Design review of a nanobody against a Bacillota methyltransferase domain

A lysine stood out at this site, a long, positively charged side chain on a strand amid loops and the end of a helix. It belonged to a methyltransferase domain-containing protein from Bacillota, and the binder was a nanobody (VHH). All structures and binding outcomes here came from computation, and none was measured.

Target sequence: MSEHDLTKLAGTFDRVARYFDIVRPLFIGPYRRAAEYALDRLVTSNSSPSIMDIGTGTGTLAGAFAAQGAKVTGVDISRGMLEQARKKHGHRVHFIQAPAHAPGRFGDDSFDMVSAAFALHEMPTDYRARVLGEMKRLAGQKVLIIDYIPNPNPVITLVEHVEKSYYRQFLAEIDDQLKQLFNNYEKKKLNHFMGLYLCDTGVRR

Starting nanobody: EVQLVESGGGLVQAGESLRLSCAASGSTSSISGYGWYRQPPGKQREGVAAITRRDKITYAESVKGRFAISKANAKNTVYLQMNSLRPEDTAVYYCKVGLTSDGYWGQGTQVTVSS

The two are predicted to dock like this:
């Protein structure tokens, strides 16, 4: 994905930042359940596992992790999203403005887990693969993806077309991309339209 | 379906050492990491040490320099070497094995450190 394409993606996210506040209540419950599920599957030397949330938006998933005692860094390229995120969650989540493929100067395995919620379907195939690779590099134990599941209803398809996302490419490709990167992953439904993928980062070769 | 067998606990004097072990059997090919936790009397369970499949090691601040976690991949076994034990290390010690779809806890082994 070119630098021009990344700038366009950032501009799109900035424009829709306040619309995400309207739909936030629909995501709080599923995100809380997913965060609890994923945190229970970590091993850690302390009570505050470290999480990086890629494409954190207004911070709903990051906040769900923090409410359960995690040390959370939220990353998004959109200034508008992060302004809202800091208002809601800045007292317990650290937010960084950065692109998903380069979320800062962090070494391998710097976080116990790296997550992305409703960010990957916005990315074209090659960029999504690059971001998934970076998520795997940063995560010591797990990668958590929350996004659309197969058999979407027509309303979701229309909304994602208006937002010019890669929604249909994501649905077609995500299983193959995860199989290439991870030795093992689990798929689990959260509701009618969203699910989680919980991936084991495994051994580096 | 992972089974965990913990051993090595007991009663010791302050300043002495113990070595805990936890052997995992069953479907062990997907283990992402091992952790040691403890629950002191009347307190919540807390993390002590962890080692990932990639050999990244972390320790709770209270045990750094005294405790050492290690693993034997061929035996699917994790160890906790506990040196310079103190009465405040008295707790039930648990191992945890991390898997993609589940986490498995050992039954716990008592460590009691007398002054």
């Amino acid at each position: 994905m070119s630098e021009h394409d990344l700038t366009k993606l950032a501009g799109t996210f900035d424009r829709v930042a306040r619309y995400f506040d309207i739909v936030r209540p629909l995501f709080i419950g599923p995100y809380r359940r997913a965060a609890e599920y994923a945190l229970d599957r970590l091993v850690t030397s302390n009570s505050s596992p470290s999480i990086m949330d890629i494409g954190t938006g207004t911070g709903t998933l990051a906040g769900a992790f923090a409410a359960q005692g995690a040390k959370v860094t939220g990353v998004d390229i959109s200034r508008g999203m992060l302004e809202q995120a800091r208002k809601k969650h800045g007292h317990r989540v650290h937010f960084i403005q950065a692109p998903a493929h380069a979320p800062g100067r962090f070494g391998d395995d710097s976080f116990d887990m790296v997550s992305a919620a409703f960010a990957l379907h916005e990315m074209p195939t090659d960029y999504r693969a690059r971001v998934l690779g970076e998520m795997k590099r940063l995560a010591g134990q797990k990668v958590l993806i929350i996004d659309y599941i197969p058999n979407p209803n027509p309303v979701i398809t229309l909304v994602e077309h208006v937002e010019k996302s890669y929604y249909r490419q994501f649905l077609a490709e995500i299983d193959d991309q995860l199989k290439q990167l991870f030795n093992n992953y689990e798929k689990k439904k959260l509701n009618h339209f969203m699910g989680l993928y919980l991936c084991d980062t495994g051994v580096r070769r | 379906e992972v089974q965990l067998v913990e051993s090595g606990g007991g009663l010791v004097q302050a300043g002495e050492s113990l070595r805990l072990s936890c052997a995992a059997s069953g479907s062990t090919s997907s283990i992402s990491g091992y952790g040691w936790y403890r629950q002191p009397p009347g307190k919540q369970r807390e993390g002590v040490a962890a080692i990932t499949r990639r050999d990244k090691i972390t320790y709770a601040e209270s045990v750094k320099g005294r405790f050492a976690i290690s693993k034997a991949n061929a035996k699917n076994t994790v160890y906790l070497q506990m040196n310079s034990l103190r009465p405040e290390d008295t707790a039930v010690y648990y191992c945890k094995v991390g898997l993609t779809s589940d986490g498995y806890w050992g039954q716990g082994t008592q460590v009691t450190v007398s002054s």

Residues are numbered sequentially along each chain, not by an antibody scheme. In the starting model, the nanobody's CDR3 hydrogen-bonded to target Asp40, Arg41, Leu42, Lys142 and Asn184. Framework Tyr37 and CDR2 Thr58 bonded to target Thr44 and Ser45, while CDR2 Arg54 formed a salt bridge with target Asp109. A script chose the edits and applied them to the current lead, initially this design.

Carrying S32D and R53K, the binder was predicted to be much weaker than the current lead. CDR1 Ser32 had grazed target Lys142 and Asp200, and CDR2 Arg53 had rested against target Gly202 and Val203. The mutant could not be placed reliably, leaving it unclear whether the added acid or the exchange of bases mattered.

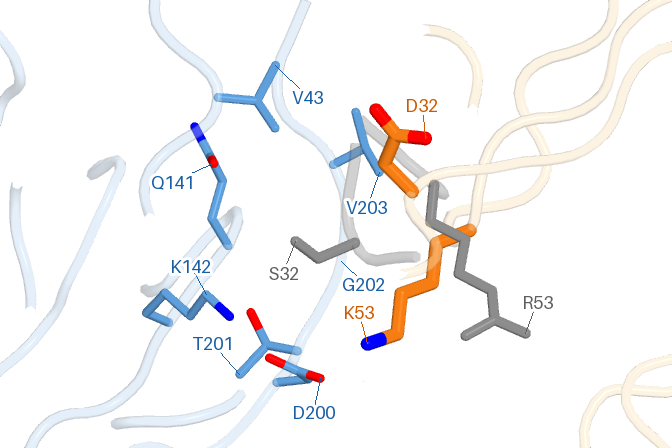
S32D and R53K near target Lys142, Asp200, Gly202 and Val203, with old side chains gray, new ones orange and target residues blue. Here and below, any dashes link polar atoms that lie close in one sampled model; some don't hold up in repeat predictions, and the text doesn't count them.

Following G35R and T52R, the binder was expected to bind far more weakly. CDR1 Gly35 had lain just within reach of target Val43, and CDR2 Thr52 had leaned on target Gln141. No dependable pose emerged. Either long, charged arginine may have crowded a space that suited a small residue.

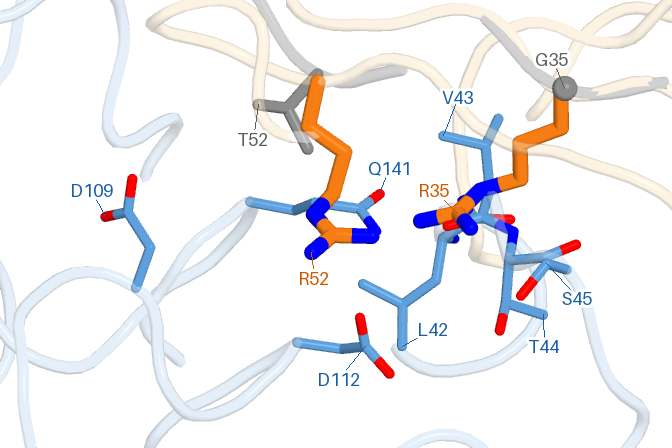
G35R and T52R, laid onto the earlier pose, near target Val43, Thr44 and Gln141.

The Y59R mutant was compared with the current lead, and its predicted binding was about equivalent. CDR2 Tyr59 had only brushed target Ser45, whereas the arginine hydrogen-bonded to it through its own backbone. Such a bond needs no particular side chain, which may explain the indifference. The edit was not kept.

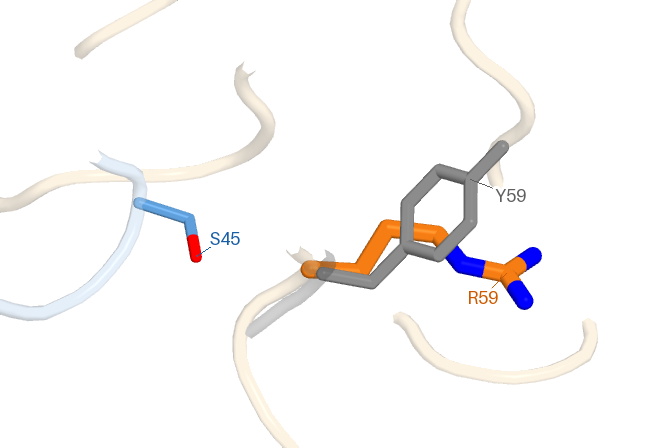
Y59R beside target Ser45.

Judged against the current lead, the I31P and G98R mutant had a far looser modelled hold. CDR1 Ile31 had made no lasting contact, and CDR3 Gly98 had skimmed target Arg41 and Val43. The binding position became uncertain. Proline could have distorted CDR1, or arginine could have brought unwelcome bulk and charge toward target Arg41.

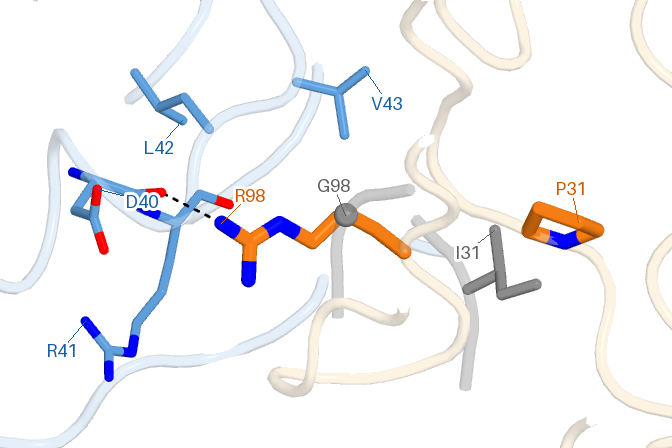
I31P and G98R, with target Asp40, Arg41, Leu42 and Val43.

With S101Y and D102Q, the binder was probably much weaker. In CDR3, the backbone of Ser101 had bonded to target Arg41, which Asp102 touched only lightly. The model found no convincing placement. Both edits enlarged side chains, so crowding was plausible, but neither could be singled out.

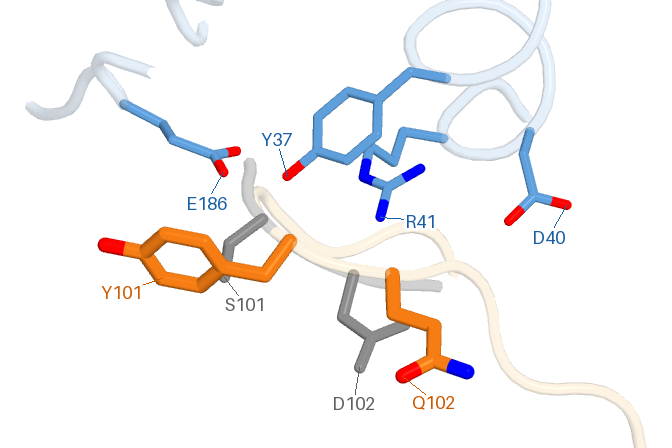
S101Y and D102Q near target Asp40, Arg41 and Glu186.

After D102G, the binder was predicted to bind more strongly, and this mutant became the current lead. CDR3 Asp102 had grazed target Arg41, and the glycine grazed both Asp40 and Arg41. The larger changes lay elsewhere. Binder Ser32 gained a hydrogen bond to target Lys142, and the Thr100 backbone gained one to target Arg41. Binder Leu99 lost its backbone bond to target Lys142, and Thr100 left target Tyr185. Glycine's flexibility, or the removal of an acid near target Asp40, may have let the loop settle differently.

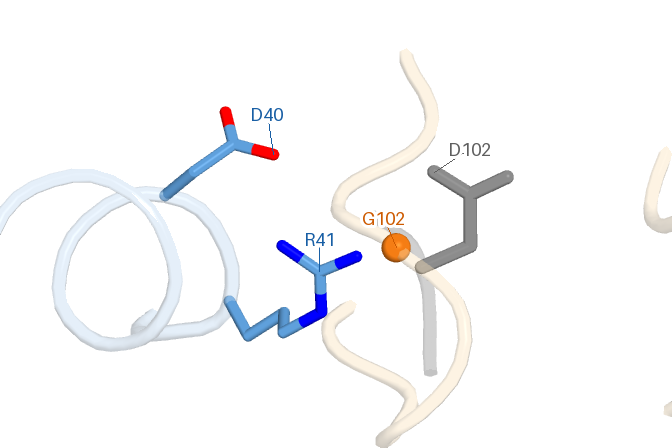
D102G beside target Asp40 and Arg41.

The predicted binding of the G35S and R53L mutant was far worse than the current lead's. Binder Gly35 had sat at the edge of target Val43, and Arg53 against target Gly202 and Val203. No trustworthy pose remained. Both positions had now featured in two large setbacks, but always with a partner edit, so their individual roles stayed unresolved.

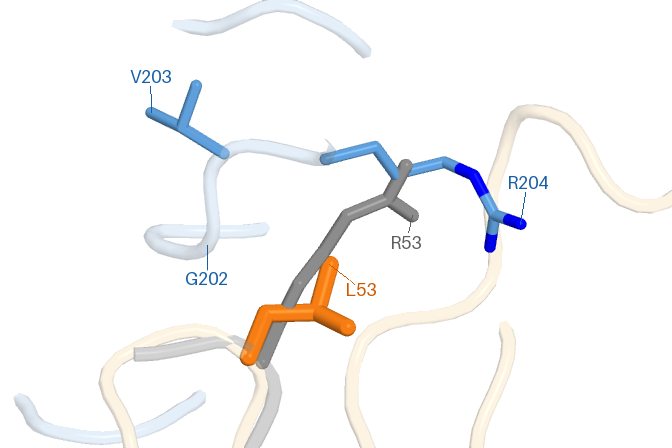
R53L near target Gly202, Val203 and Arg204.

Against the current lead, the I31Y and G103D mutant's computed hold was looser. CDR1 Tyr31 just reached target Asp200, where isoleucine had made no steady contact. CDR3 Gly103 had offered a backbone hydrogen bond to target Asp40, but the aspartate pressed against that residue instead, acid beside acid. Binder Ser101 also lost its bond to target Arg41. Repulsion was a likely cause, though the tyrosine could have contributed.

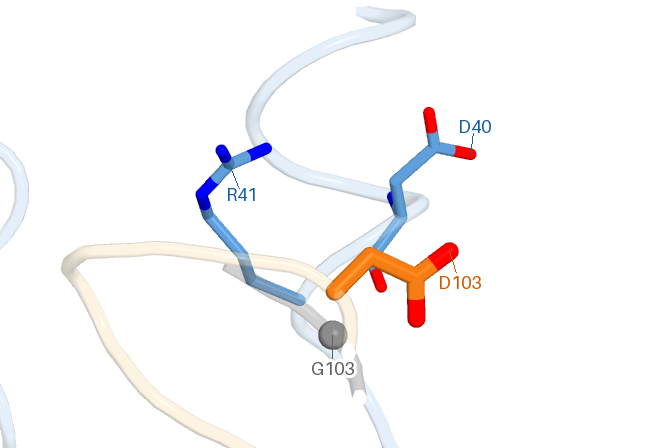
G103D beside target Asp40 and Arg41.

Carrying R54H and S101D, the binder was likely weaker than the current lead. CDR2 Arg54 had paired with target Asp109 and bonded to the Thr201 backbone. The shorter, mostly neutral histidine traded the salt bridge for a hydrogen bond and shifted to target Gly202. Asp101 preserved the backbone bond to target Arg41. Binder Ser32 lost its bond to target Lys142 while Leu99 regained one, and Thr100 lost its bonds to target Arg41 and Asn184, merely resting on the latter. The missing salt bridge and the rearranged CDR3 could each have been costly.

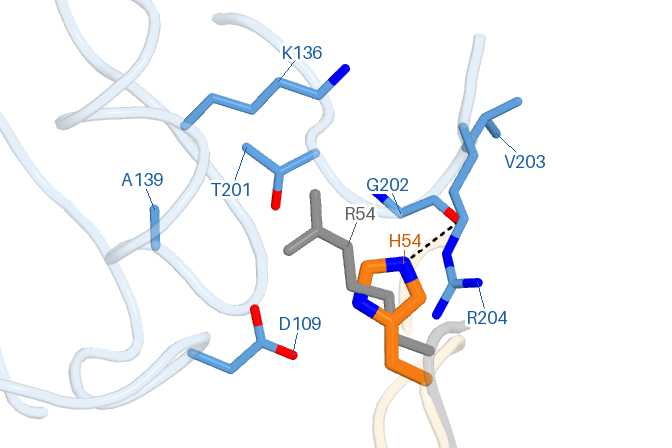
R54H among target Asp109, Thr201, Gly202 and Arg204.

Following G33L and K96L, binding was modelled as much weaker. CDR3 Lys96 had hydrogen-bonded to the backbones of target Asp40 and Leu42 while lying against Val43, which CDR1 Gly33 brushed. The mutant had no reliable pose. Leucine cannot donate hydrogen bonds as lysine's amine does, and added bulk at binder position 33 may also have interfered.

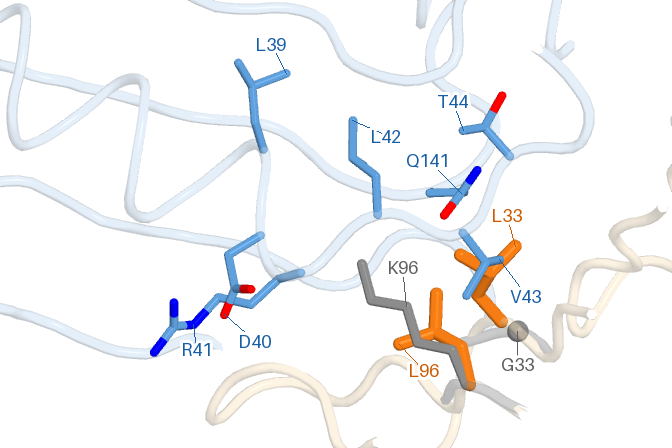
G33L and K96L, laid onto the earlier pose, near target Asp40, Leu42 and Val43.

For the S32P and Y34D mutant, predicted binding was far worse. In CDR1, Ser32 had bonded to target Lys142, and Tyr34 had made marginal contact with target Val43. The model could not settle on a complex. Proline lacks serine's hydroxyl, and exchanging an aromatic ring for an acid might have unsettled the loop.

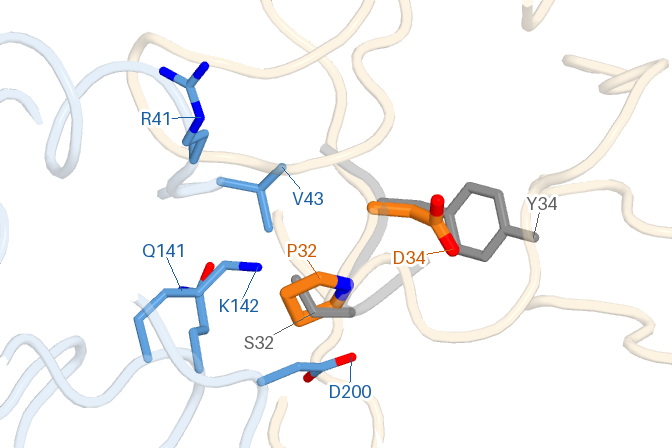
S32P and Y34D, laid onto the earlier pose, near target Val43, Lys142 and Asp200.

Beside the current lead, the K96F and G102Y mutant had a much looser predicted hold. Phenylalanine removed the binder's amine that had bonded to target Asp40 and Leu42, and tyrosine put a ring where glycine had skirted target Asp40 and Arg41. Placement was again unreliable, and either CDR3 edit could have been responsible.

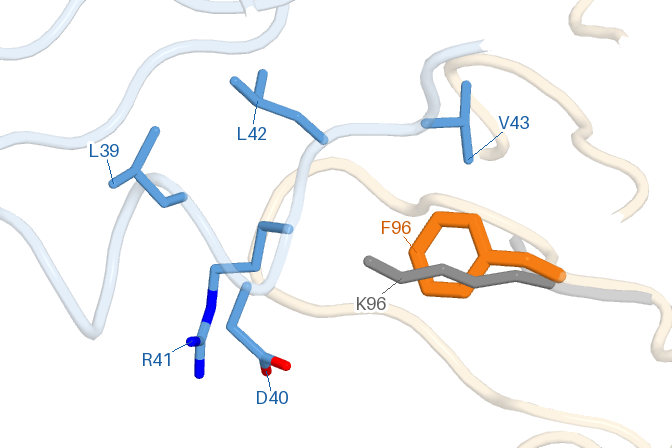
K96F, laid onto the earlier pose, near target Asp40, Leu42 and Val43.

With S32D and T100L, the binder was predicted to be much stronger, and it became the current lead. In CDR1, Asp32 turned serine's hydrogen bond with target Lys142 into a salt bridge, despite the like charge of target Asp200 nearby. Binder Arg53 gained a salt bridge to that aspartate, perhaps offsetting the repulsion. CDR3 Thr100 had bonded to target Asn184 and rested on Leu198. Leucine gave up that bond, kept the backbone bond to target Arg41, and nestled against target Lys142, Asn184, Tyr185, Glu186, Leu198, Cys199 and Asp200. A larger nonpolar side chain apparently filled this strand surface better, although the credit could not be divided. S32D had fared badly alongside R53K in the starting design, so its value may have depended on its neighbors.

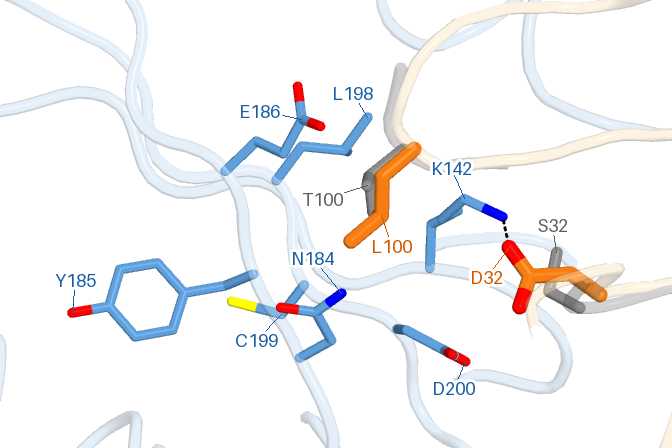
S32D and T100L against target Lys142, Asn184, Tyr185, Leu198 and Asp200.

After D32F and G103T, the binder was expected to bind far more weakly. Binder Asp32 had paired with target Lys142, and the Gly103 backbone had bonded to target Asp40. No credible pose was found. Phenylalanine could not form the salt bridge, and branched threonine may have denied CDR3 a shape that glycine allowed.

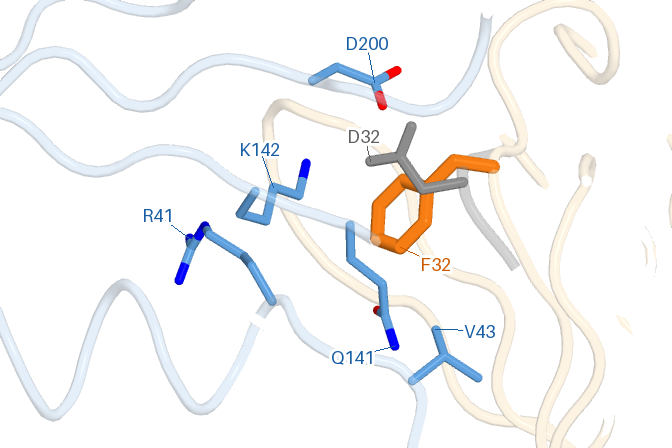
D32F near target Gln141, Lys142 and Asp200.

The Y59V and L99T mutant was judged better in predicted binding and became the current lead. CDR2 Val59 kept a backbone bond to target Ser45 that the tyrosine was by then also making. CDR3 Thr99 touched target Arg41 and Lys142 as lightly as leucine had. These unchanged contacts did not explain the gain.

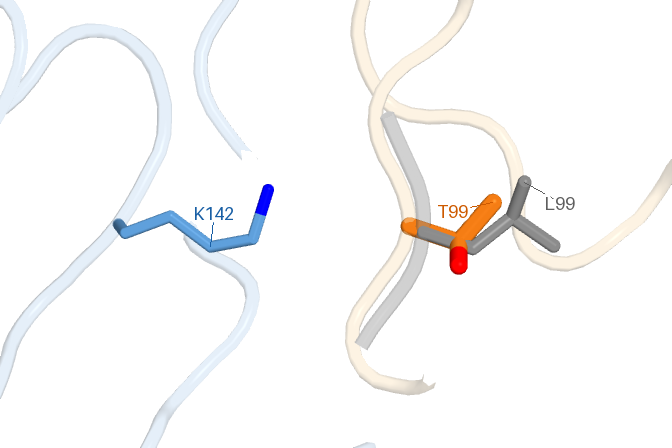
L99T beside target Lys142.

Relative to the current lead, the K96E and S101N mutant's modelled hold was far looser. Binder Lys96 had bonded to the backbones of target Asp40 and Leu42, and Ser101 to target Arg41. The pose could not be determined. Glutamate would present a negative charge to carbonyl oxygens that suit a donor, a plausible cause, though the asparagine was not tested alone.

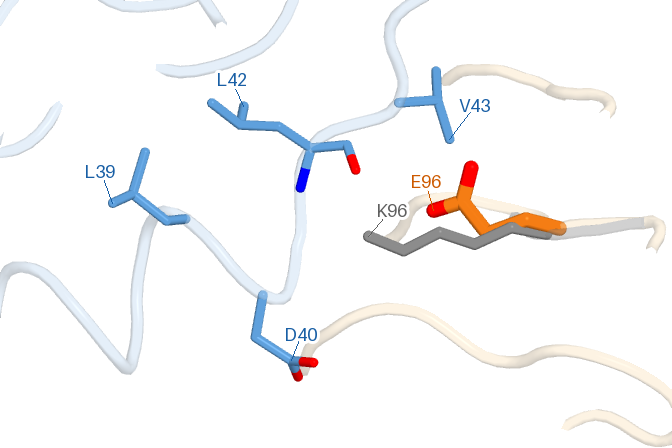
K96E, laid onto the earlier pose, near target Asp40, Leu42 and Val43.

Carrying G35Y and T99I, the binder was probably much weaker. Binder Gly35 had bordered target Val43, and Thr99 had grazed target Arg41 and Lys142. No stable placement emerged. Since leucine had been tolerated at binder position 99, the bulky tyrosine seemed the likelier problem.

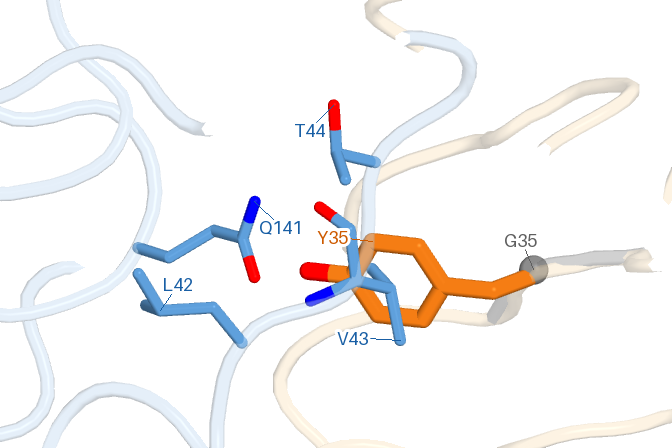
G35Y, laid onto the earlier pose, near target Leu42, Val43 and Thr44.

The best design overall carried S32D, Y59V, L99T, T100L and D102G. Its interface was modelled with confidence, and its predicted binding was far better than that of the start.

Final nanobody: EVQLVESGGGLVQAGESLRLSCAASGSTSSIDGYGWYRQPPGKQREGVAAITRRDKITVAESVKGRFAISKANAKNTVYLQMNSLRPEDTAVYYCKVGTLSGGYWGQGTQVTVSS

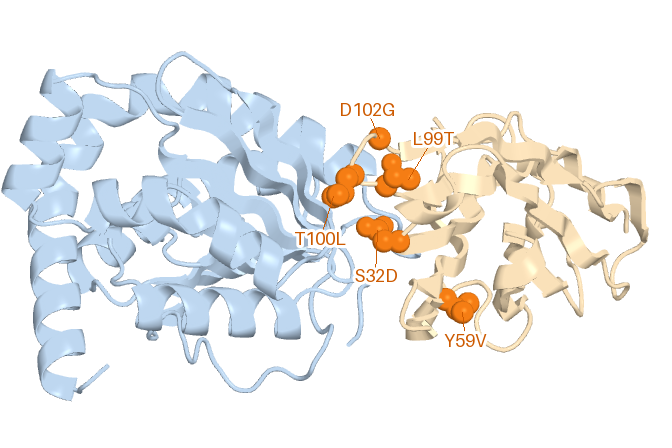
The final complex, with the target pale blue, the binder pale orange and side chains that differ from the start as orange spheres.

The predictions favored a binder that met this target's charges with complementary ones: aspartate at binder position 32 for target Lys142, and arginines at 53 and 54 for target Asp200 and Asp109. They favored a nonpolar leucine at 100 against the strands around target Tyr185 and Leu198, and lysine at 96 to bond with the backbones of target Asp40 and Leu42. Binder Tyr37 and Thr58 supplied hydrogen bonds to target Thr44 and Ser45, while positions 59, 101 and 103 bonded through their backbones, with 59 accepting varied side chains.

Glycine was favored at binder position 102, and seemed worth retaining at 33, 35, 98 and 103. The changes to avoid were added bulk facing target Val43, an acid beside target Asp40, and loss of the amine at binder position 96. Apart from D102G and Y59R, every edit was tested in a pair, so most of these preferences remained inferences.